# Side-chain swaps in a nanobody against a CYTH domain-containing protein

The target was a CYTH domain-containing protein from unclassified Acidobacteriota.

Target sequence: MTTSLRAVISAEICAKLKALGYARSNRIRLYGEEYEVVSDPFGKDDGVAVEVTTAKERTPRTLKLPKMILRMVSQSRKAA

Starting nanobody, numbered sequentially along the chain: EVQLVESGGGLVQPGGSLRLSCAASDYTFRIDVMGWYRQAPGKGREFVAAITWFGSIKYADSVKGRFTISRDNSKNTVYLQMNSLRAEDTAVYYCAALVYSGSYKTYWGQGTQVTVSS

In silico complex, binder last:
């Protein structure tokens, strides 16, 4: 069983998250708040993050994406 | 606690259409992501589609062009319009909701059977 670093931070996972709107110039809602995304997704530690701003804080900061969202966009391999 | 109720499943011929609905029962909470998964007999649970609060959408490759996900945020309801159905779409379809209340939880519906058969 290899839930490898590749599965967590792979370019494929970042592309799927980008397609789901976690991407530059989009508005998103996470952690009970709304953000403007100012970067595309990138690997950070053992997960994926974006840079964001809010109406109250215009200085960009790193926002880690919840692991549940990473799991949501990851598909199981077919049994074959 | 959020409860999800699916409806709209049934038996349909190949090439036919079905529309699934899933309503969150209790609250005016903003649900960050809603989506659909499916599980056919003898297979693992498979991602079908997801939609974010602001309407960004991801489909599994196997359903692109045939299925359409949408949501009505005022009703905390997600829909799946399934067109051009094929036998391989036969599965139990599960609604999922990703909700933040101090931490993230994923809530699942009980599932609705979709059967595509002659």
């Amino acid at each position: 069983m290899t839930t490898s670093l590749r599965a967590v931070i792979s370019a494929e996972i970042c592309a799927k998250l980008k397609a789901l709107g976690y991407a530059r110039s989009n508005r998103i809602r996470l952690y009970g708040e709304e953000y403007e995304v100012v970067s595309d997704p990138f690997g950070k530690d053992d997960g994926v993050a974006v840079e964001v701003t809010t109406a109250k804080e215009r200085t960009p900061r790193t926002l880690k994406l919840p692991k549940m969202i990473l799991r949501m966009v990851s598909q199981s391999r077919k049994a074959a | 606690e959020v409860q999800l109720v699916e409806s709209g499943g049934g038996l349909v011929q190949p090439g036919g259409s079905l529309r699934l609905s899933c309503a969150a029962s209790d609250y005016t909470f903003r649900i960050d992501v809603m989506g659909w998964y499916r599980q056919a007999p003898g297979k693992g649970r498979e991602f079908v589609a997801a939609i974010t609060w602001f309407g960004s959408i991801k489909y599994a490759d196997s359903v692109k062009g045939r299925f359409t996900i949408s949501r009505d945020n005022s009703k905390n309801t997600v829909y799946l319009q399934m067109n051009s159905l094929r036998a391989e779409d036969t599965a139990v379809y599960y609604c999922a909701a990703l909700v933040y209340s101090g931490s993230y939880k994923t809530y699942w519906g009980q599932g609705t059977q979709v059967t595509v058969s002659s």

All structures and binding effects described here were predicted by computation, not measured.

## D32L+L98V+Y104P+T106I

Four binder residues changed together. D32 had formed a salt bridge with target R29, L98 had rested on target M68 and I69, Y104 had touched target Y31 and P66, and T106 had grazed target M68. The variant ranked far lower than the starting design. It could not be placed reliably on the target, and no single swap could be blamed.

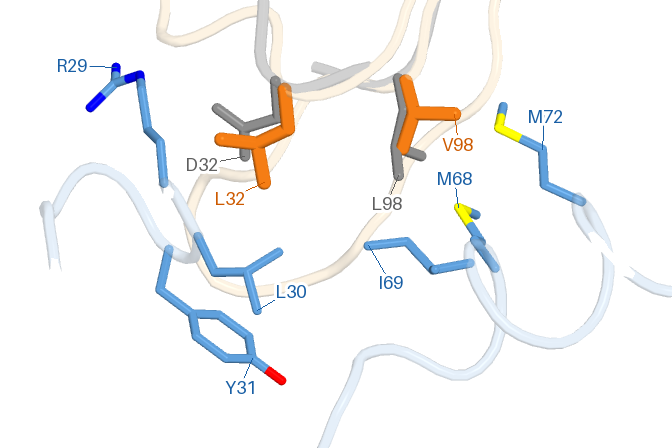
D32L and L98V near target R29, M68 and I69, with old side chains in gray, new ones in orange and target residues in blue. Only one of the repeated predictions is pictured each time, with dashes for its possible hydrogen bonds; the discussion ignores those that don't recur across predictions.

## T52N+F54Y+S56P+Y104W

In the binder's CDR2 loop, T52 and S56 had touched target L20, while F54 had covered target R27, I28, R29 and E34. In CDR3, Y104 had hydrogen-bonded to the backbone of target Y31. The predicted effect of replacing all four was strongly negative. No dependable binding geometry emerged to show why.

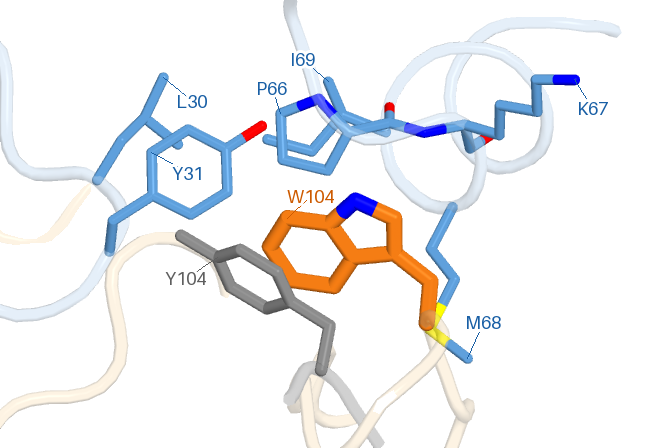
Y104W beside target Y31, P66 and M68.

## F54P

Proline replaced binder F54, whose ring had lain across target strand residues R27, I28, R29 and E34. The swap was computed to be highly unfavorable. The new contacts were uncertain, but proline probably removed a broad packing surface and may also have distorted CDR2.

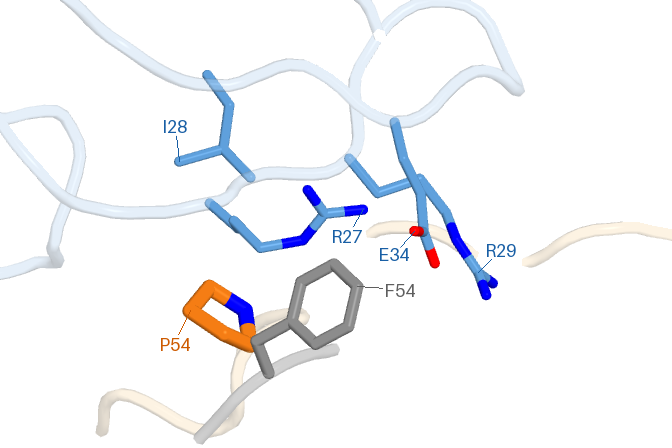
F54P with target R27, I28, R29 and E34.

## T52M+K58N

Before these swaps, binder T52 had contacted target L20, and binder K58 had lain against target K16. The modelled interface improved, making this the best design so far. M52 reached target L20 and M72, N58 settled on target L20, and binder S56 gained a hydrogen bond to that leucine's backbone, although binder V33 and Y37 lost contact with target M72. Added nonpolar packing or relief of lysine–lysine repulsion could explain the gain.

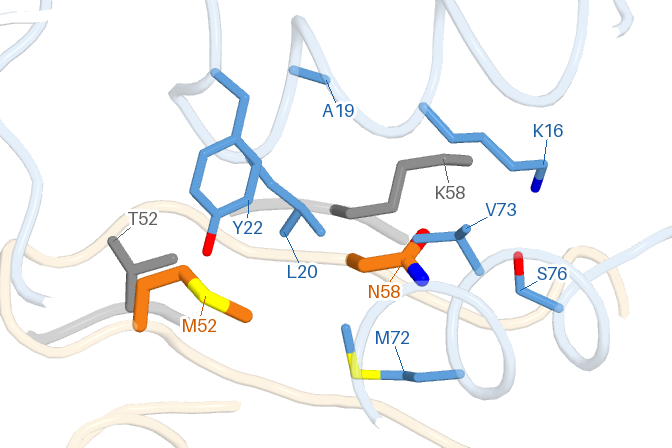
T52M and K58N among target K16, L20 and M72.

## F54L+N58K

Binder F54, on the target strands around R29, became leucine, and binder N58, on target L20, reverted to lysine. By the score, this variant was far inferior to the best design so far. Its placement was unresolved, and either the missing ring or the restored positive charge may have contributed.

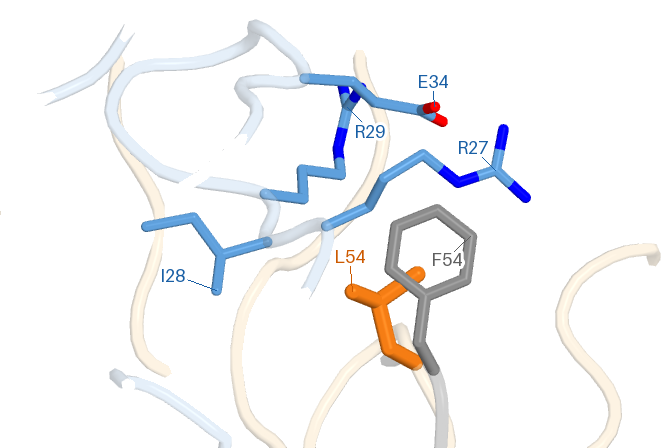
F54L facing target R27, I28, R29 and E34.

## I57W

Tryptophan replaced binder I57, which had only brushed target L20. The variant ranked lower. W57 made no more of that contact, while binder D61 lost hydrogen bonds to the backbone of target S76 and K78, and binder F47 left target S76. The extra bulk may have shifted the nanobody without adding useful packing.

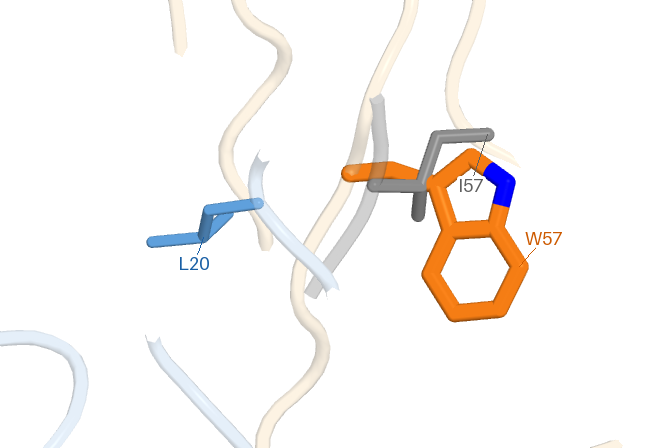
I57W next to target L20.

## L98F

Binder L98 in CDR3, then touching target M68, became phenylalanine. The predicted effect was positive, and the swap was carried forward. F98 contacted both target M68 and M72, suggesting that a larger nonpolar face suited these flexible helical methionines. Binder D32 and Y100 also gained contacts with target G32, although binder M52 lost its contact with target M72.

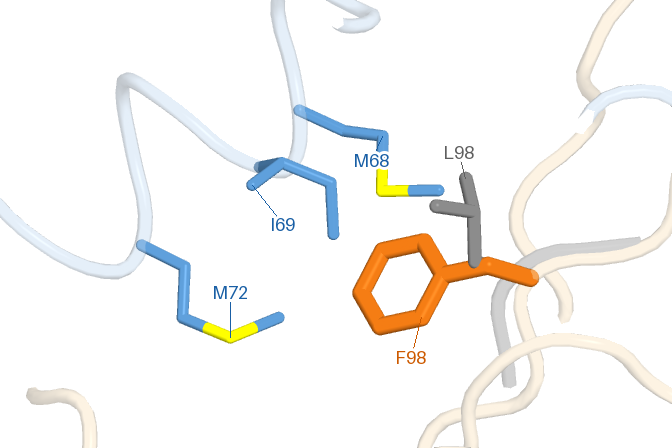
L98F with target M68, I69 and M72.

## Y100L

Leucine took the place of binder Y100, which had rested against target Y31 and G32. The modelled interface deteriorated sharply. With no reliable arrangement to inspect, one possible explanation was that leucine could not reproduce the fit of a flat aromatic ring.

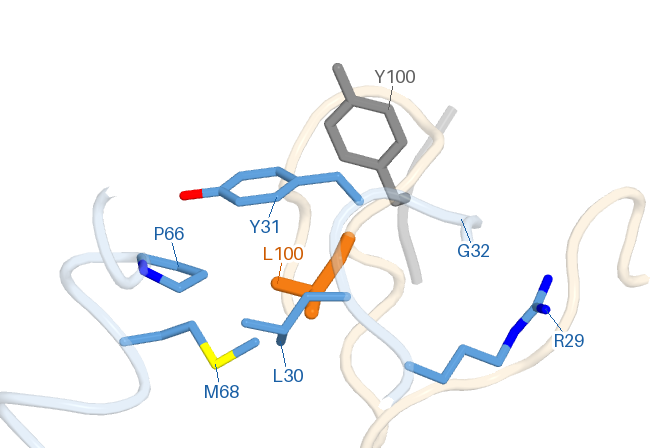
Y100L near target Y31 and G32.

## R30F+Y104V

Binder R30 had formed a salt bridge with target E34 while lying close to the like-charged target R29. Binder Y104 had contacted target Y31, P66 and M68. Together, the two swaps were computed to be very unfavorable. The complex was poorly defined, but any relief of repulsion was apparently outweighed, perhaps by losing the salt bridge, the tyrosine contacts or both.

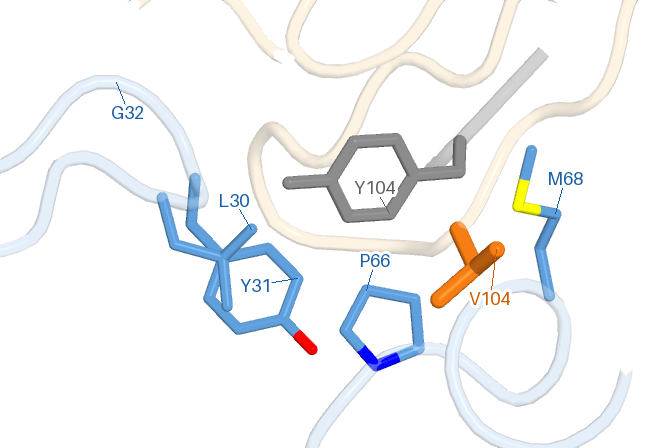
Y104V near target Y31, P66 and M68.

## F98D

Aspartate replaced binder F98, which had spanned target M68 and M72. This variant ranked far lower and had no trustworthy placement. A short, charged side chain probably sacrificed packing and was costly to strip of water beside the methionines.

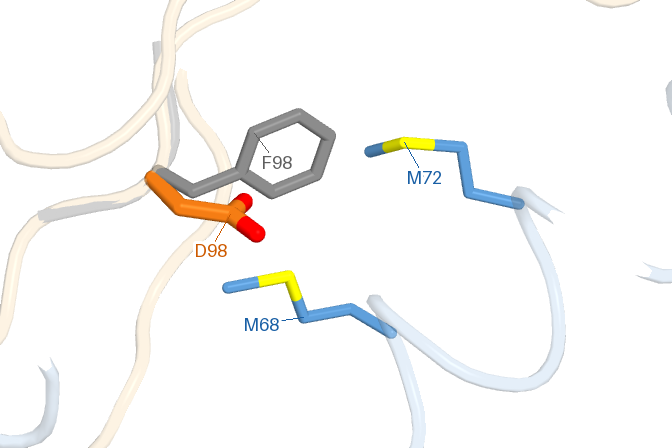
F98D opposite target M68 and M72.

## Y104R

Binder Y104, hydrogen-bonded to the backbone of target Y31 and nestled against target Y31, P66 and M68, became arginine. The result was greatly inferior by the score. New contacts could not be assigned, but a flexible cation seemed a poor substitute for a ring on this largely nonpolar patch.

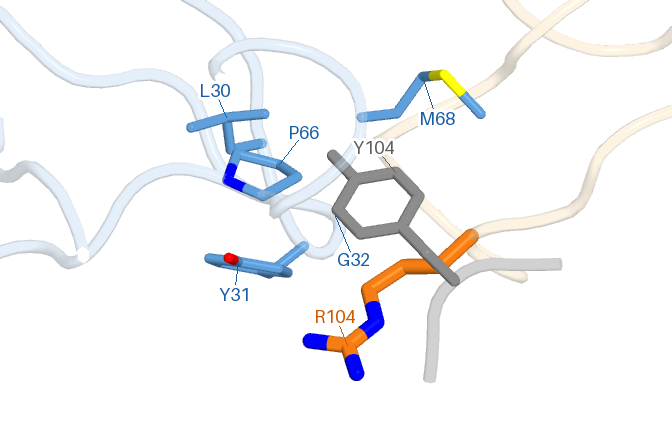
Y104R alongside target Y31, P66 and M68.

## S56G

This swap removed the side chain of binder S56, which had touched target L20 and hydrogen-bonded to its backbone. The change was computed to be favorable and joined the best design so far. G56 only skimmed target A19, L20 and G21, but the backbones of binder I57 and Y59 gained hydrogen bonds to the target A19 backbone and to target K16, respectively. Glycine's small size and flexibility probably let its neighbors approach the target helix.

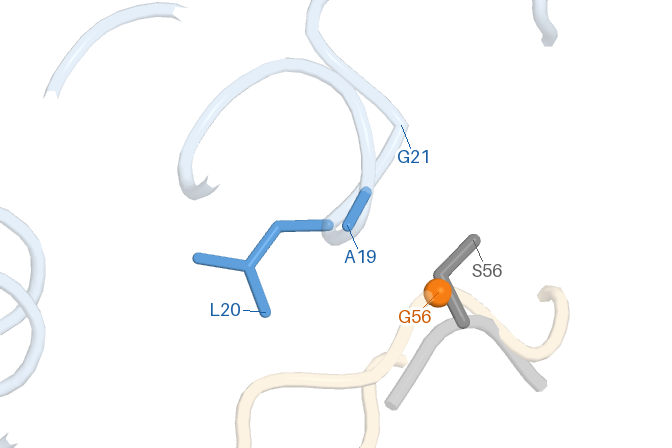
S56G beside target A19, L20 and G21.

## W53L+Y100P

Two binder aromatics were exchanged: W53, which had leaned on target R29, and Y100, which had met target Y31 and G32. The predicted effect was strongly negative. No clear binding mode remained. Given the Y100L result, losing the tyrosine might have been enough, so the importance of W53 stayed unsettled.

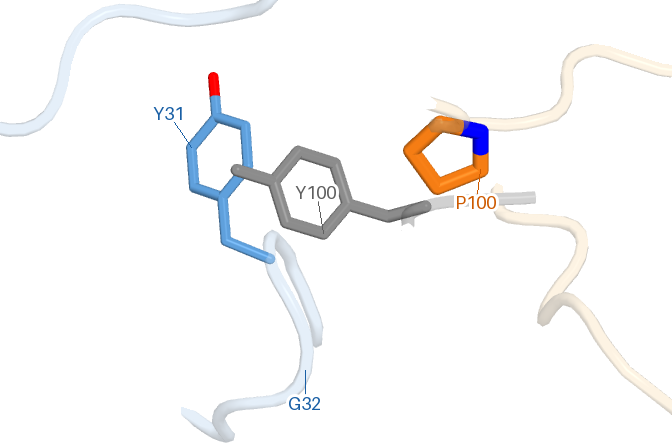
Y100P with target Y31 and G32.

## M52Y+F54L+G56H+F98Y

Binder M52 had touched target L20 and I69, F54 the target strands, and F98 target M68, while G56 had lain lightly against target A19 to G21. With all four swapped, the modelled interface deteriorated severely. The geometry was too uncertain to separate possible crowding by three larger side chains from the loss of the F54 ring.

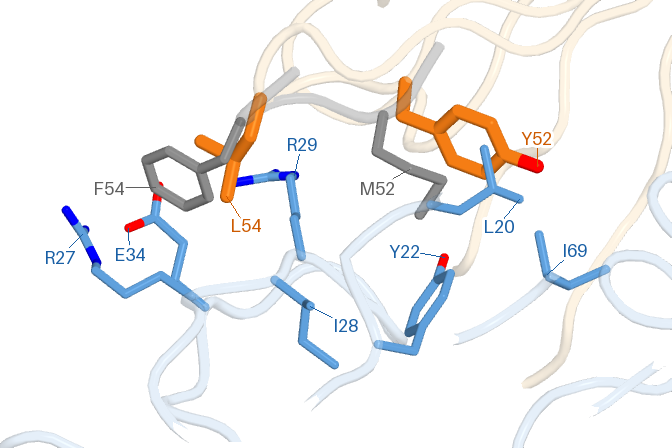
F54L and M52Y among target L20, R27, R29, E34 and I69.

## V33Y+I57L

Binder V33 had made only glancing contact with target M68, I69 and M72, and binder I57 had shared a backbone hydrogen bond with target A19. The double swap was inferior by the score. Y33 lay against target M68 and I69 and L57 kept the hydrogen bond, but binder M52 lost contact with target I69. The tyrosine may have displaced existing packing, though its effect was not isolated.

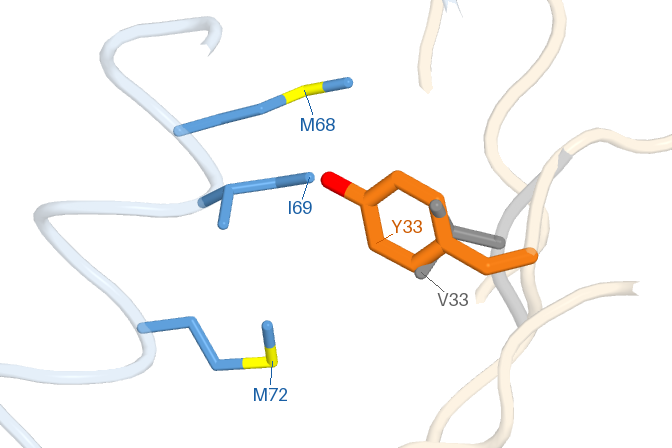
V33Y near target M68, I69 and M72.

## Y100I

Isoleucine replaced binder Y100 at its contact with target Y31 and G32. The variant ranked much lower. The nanobody adopted a different orientation, with I100 on target M72. As with leucine, an aliphatic side chain seemed unable to hold the original arrangement.

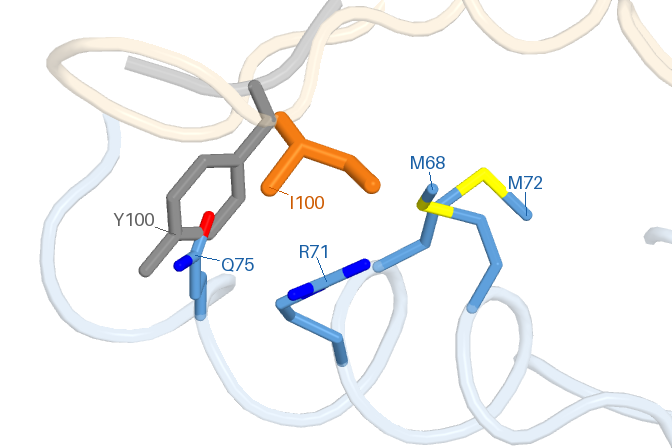
Y100I with target M68, R71, M72 and Q75.

## G56N

Binder G56, which had scarcely met target A19, L20 and G21, became asparagine. The swap was computed to be unfavorable. N56 touched target L20 and hydrogen-bonded to the target A19 backbone, but the backbone hydrogen bonds of binder I57 and Y59 disappeared. Like serine, asparagine appeared to make its own contacts at its neighbors' expense.

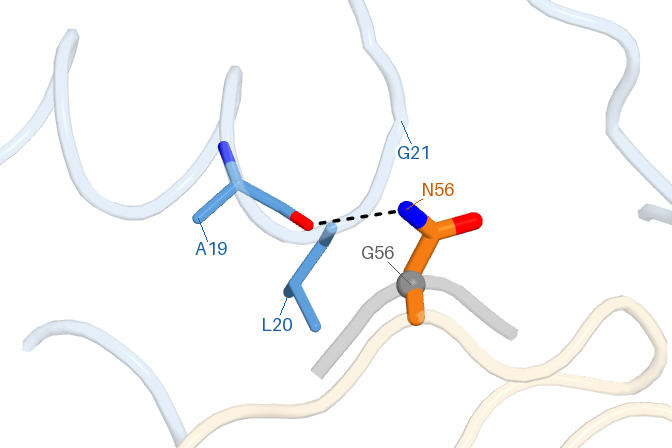
G56N next to target A19, L20 and G21.

## R30K+M52T+V99I+T106V

Binder R30 had paired with target E34 beside target R29, and binder M52 had touched target L20 and I69. Binder V99 and T106 had lacked steady target contacts. This variant ranked higher, and all four swaps were kept.

K30 preserved the salt bridge, T52 retained target L20, V106 reached target M68, and I99 made no consistent contact. Binder N58 gained target M72 and a hydrogen bond to target S76, and binder F98 gained target I69, while binder Y100 lost target G32. Better packing on the target's helical patch was a plausible cause, but no swap could be credited alone.

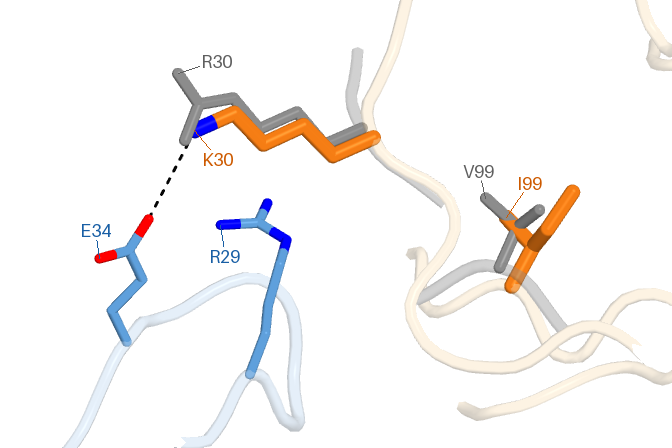
R30K and V99I, shown with target R29 and E34.

## The resulting nanobody and the target's preferences

That last variant was the best overall and ranked far higher than the start, with a confidently predicted interface. It carried R30K+S56G+K58N+L98F+V99I+T106V, position 52 having returned to threonine.

Final sequence: EVQLVESGGGLVQPGGSLRLSCAASDYTFKIDVMGWYRQAPGKGREFVAAITWFGGINYADSVKGRFTISRDNSKNTVYLQMNSLRAEDTAVYYCAAFIYSGSYKVYWGQGTQVTVSS

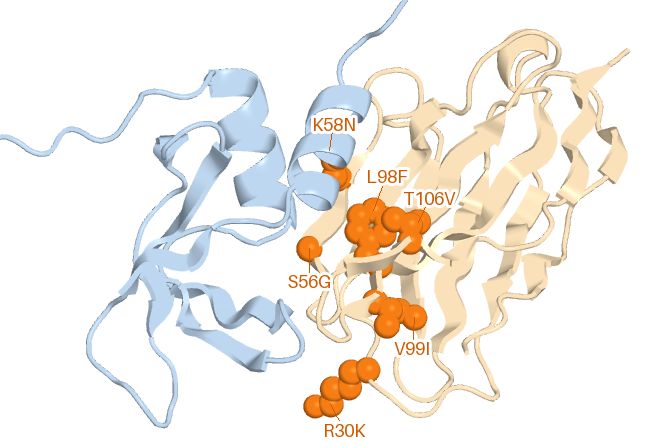
The whole final complex, with the target in pale blue, the binder in pale orange and side chains that differ from the start as orange spheres.

The predictions favored aromatic side chains at four binder positions: F54 across the target strands around R29, F98 on target M68, I69 and M72, Y100 against target Y31, and Y104 on target Y31, P66 and M68. The best design also kept complementary charges, pairing binder K30 with target E34 and binder D32 with target R29, although neither position was tested alone.

Near target A19 and L20, the models preferred glycine at binder position 56, apparently because it allowed neighboring backbone hydrogen bonds. Threonine and methionine both appeared in favored designs at binder position 52. Neutral N58 and nonpolar V106 in the binder were supported only in combination with other swaps.

The predictions argued against proline at binder position 54, aspartate at 98, aliphatic residues at 100, arginine at 104, asparagine at 56 and tryptophan at 57. Overall, they favored a binder that kept its rings on the target, met the methionines with nonpolar side chains and left room for close backbone contact.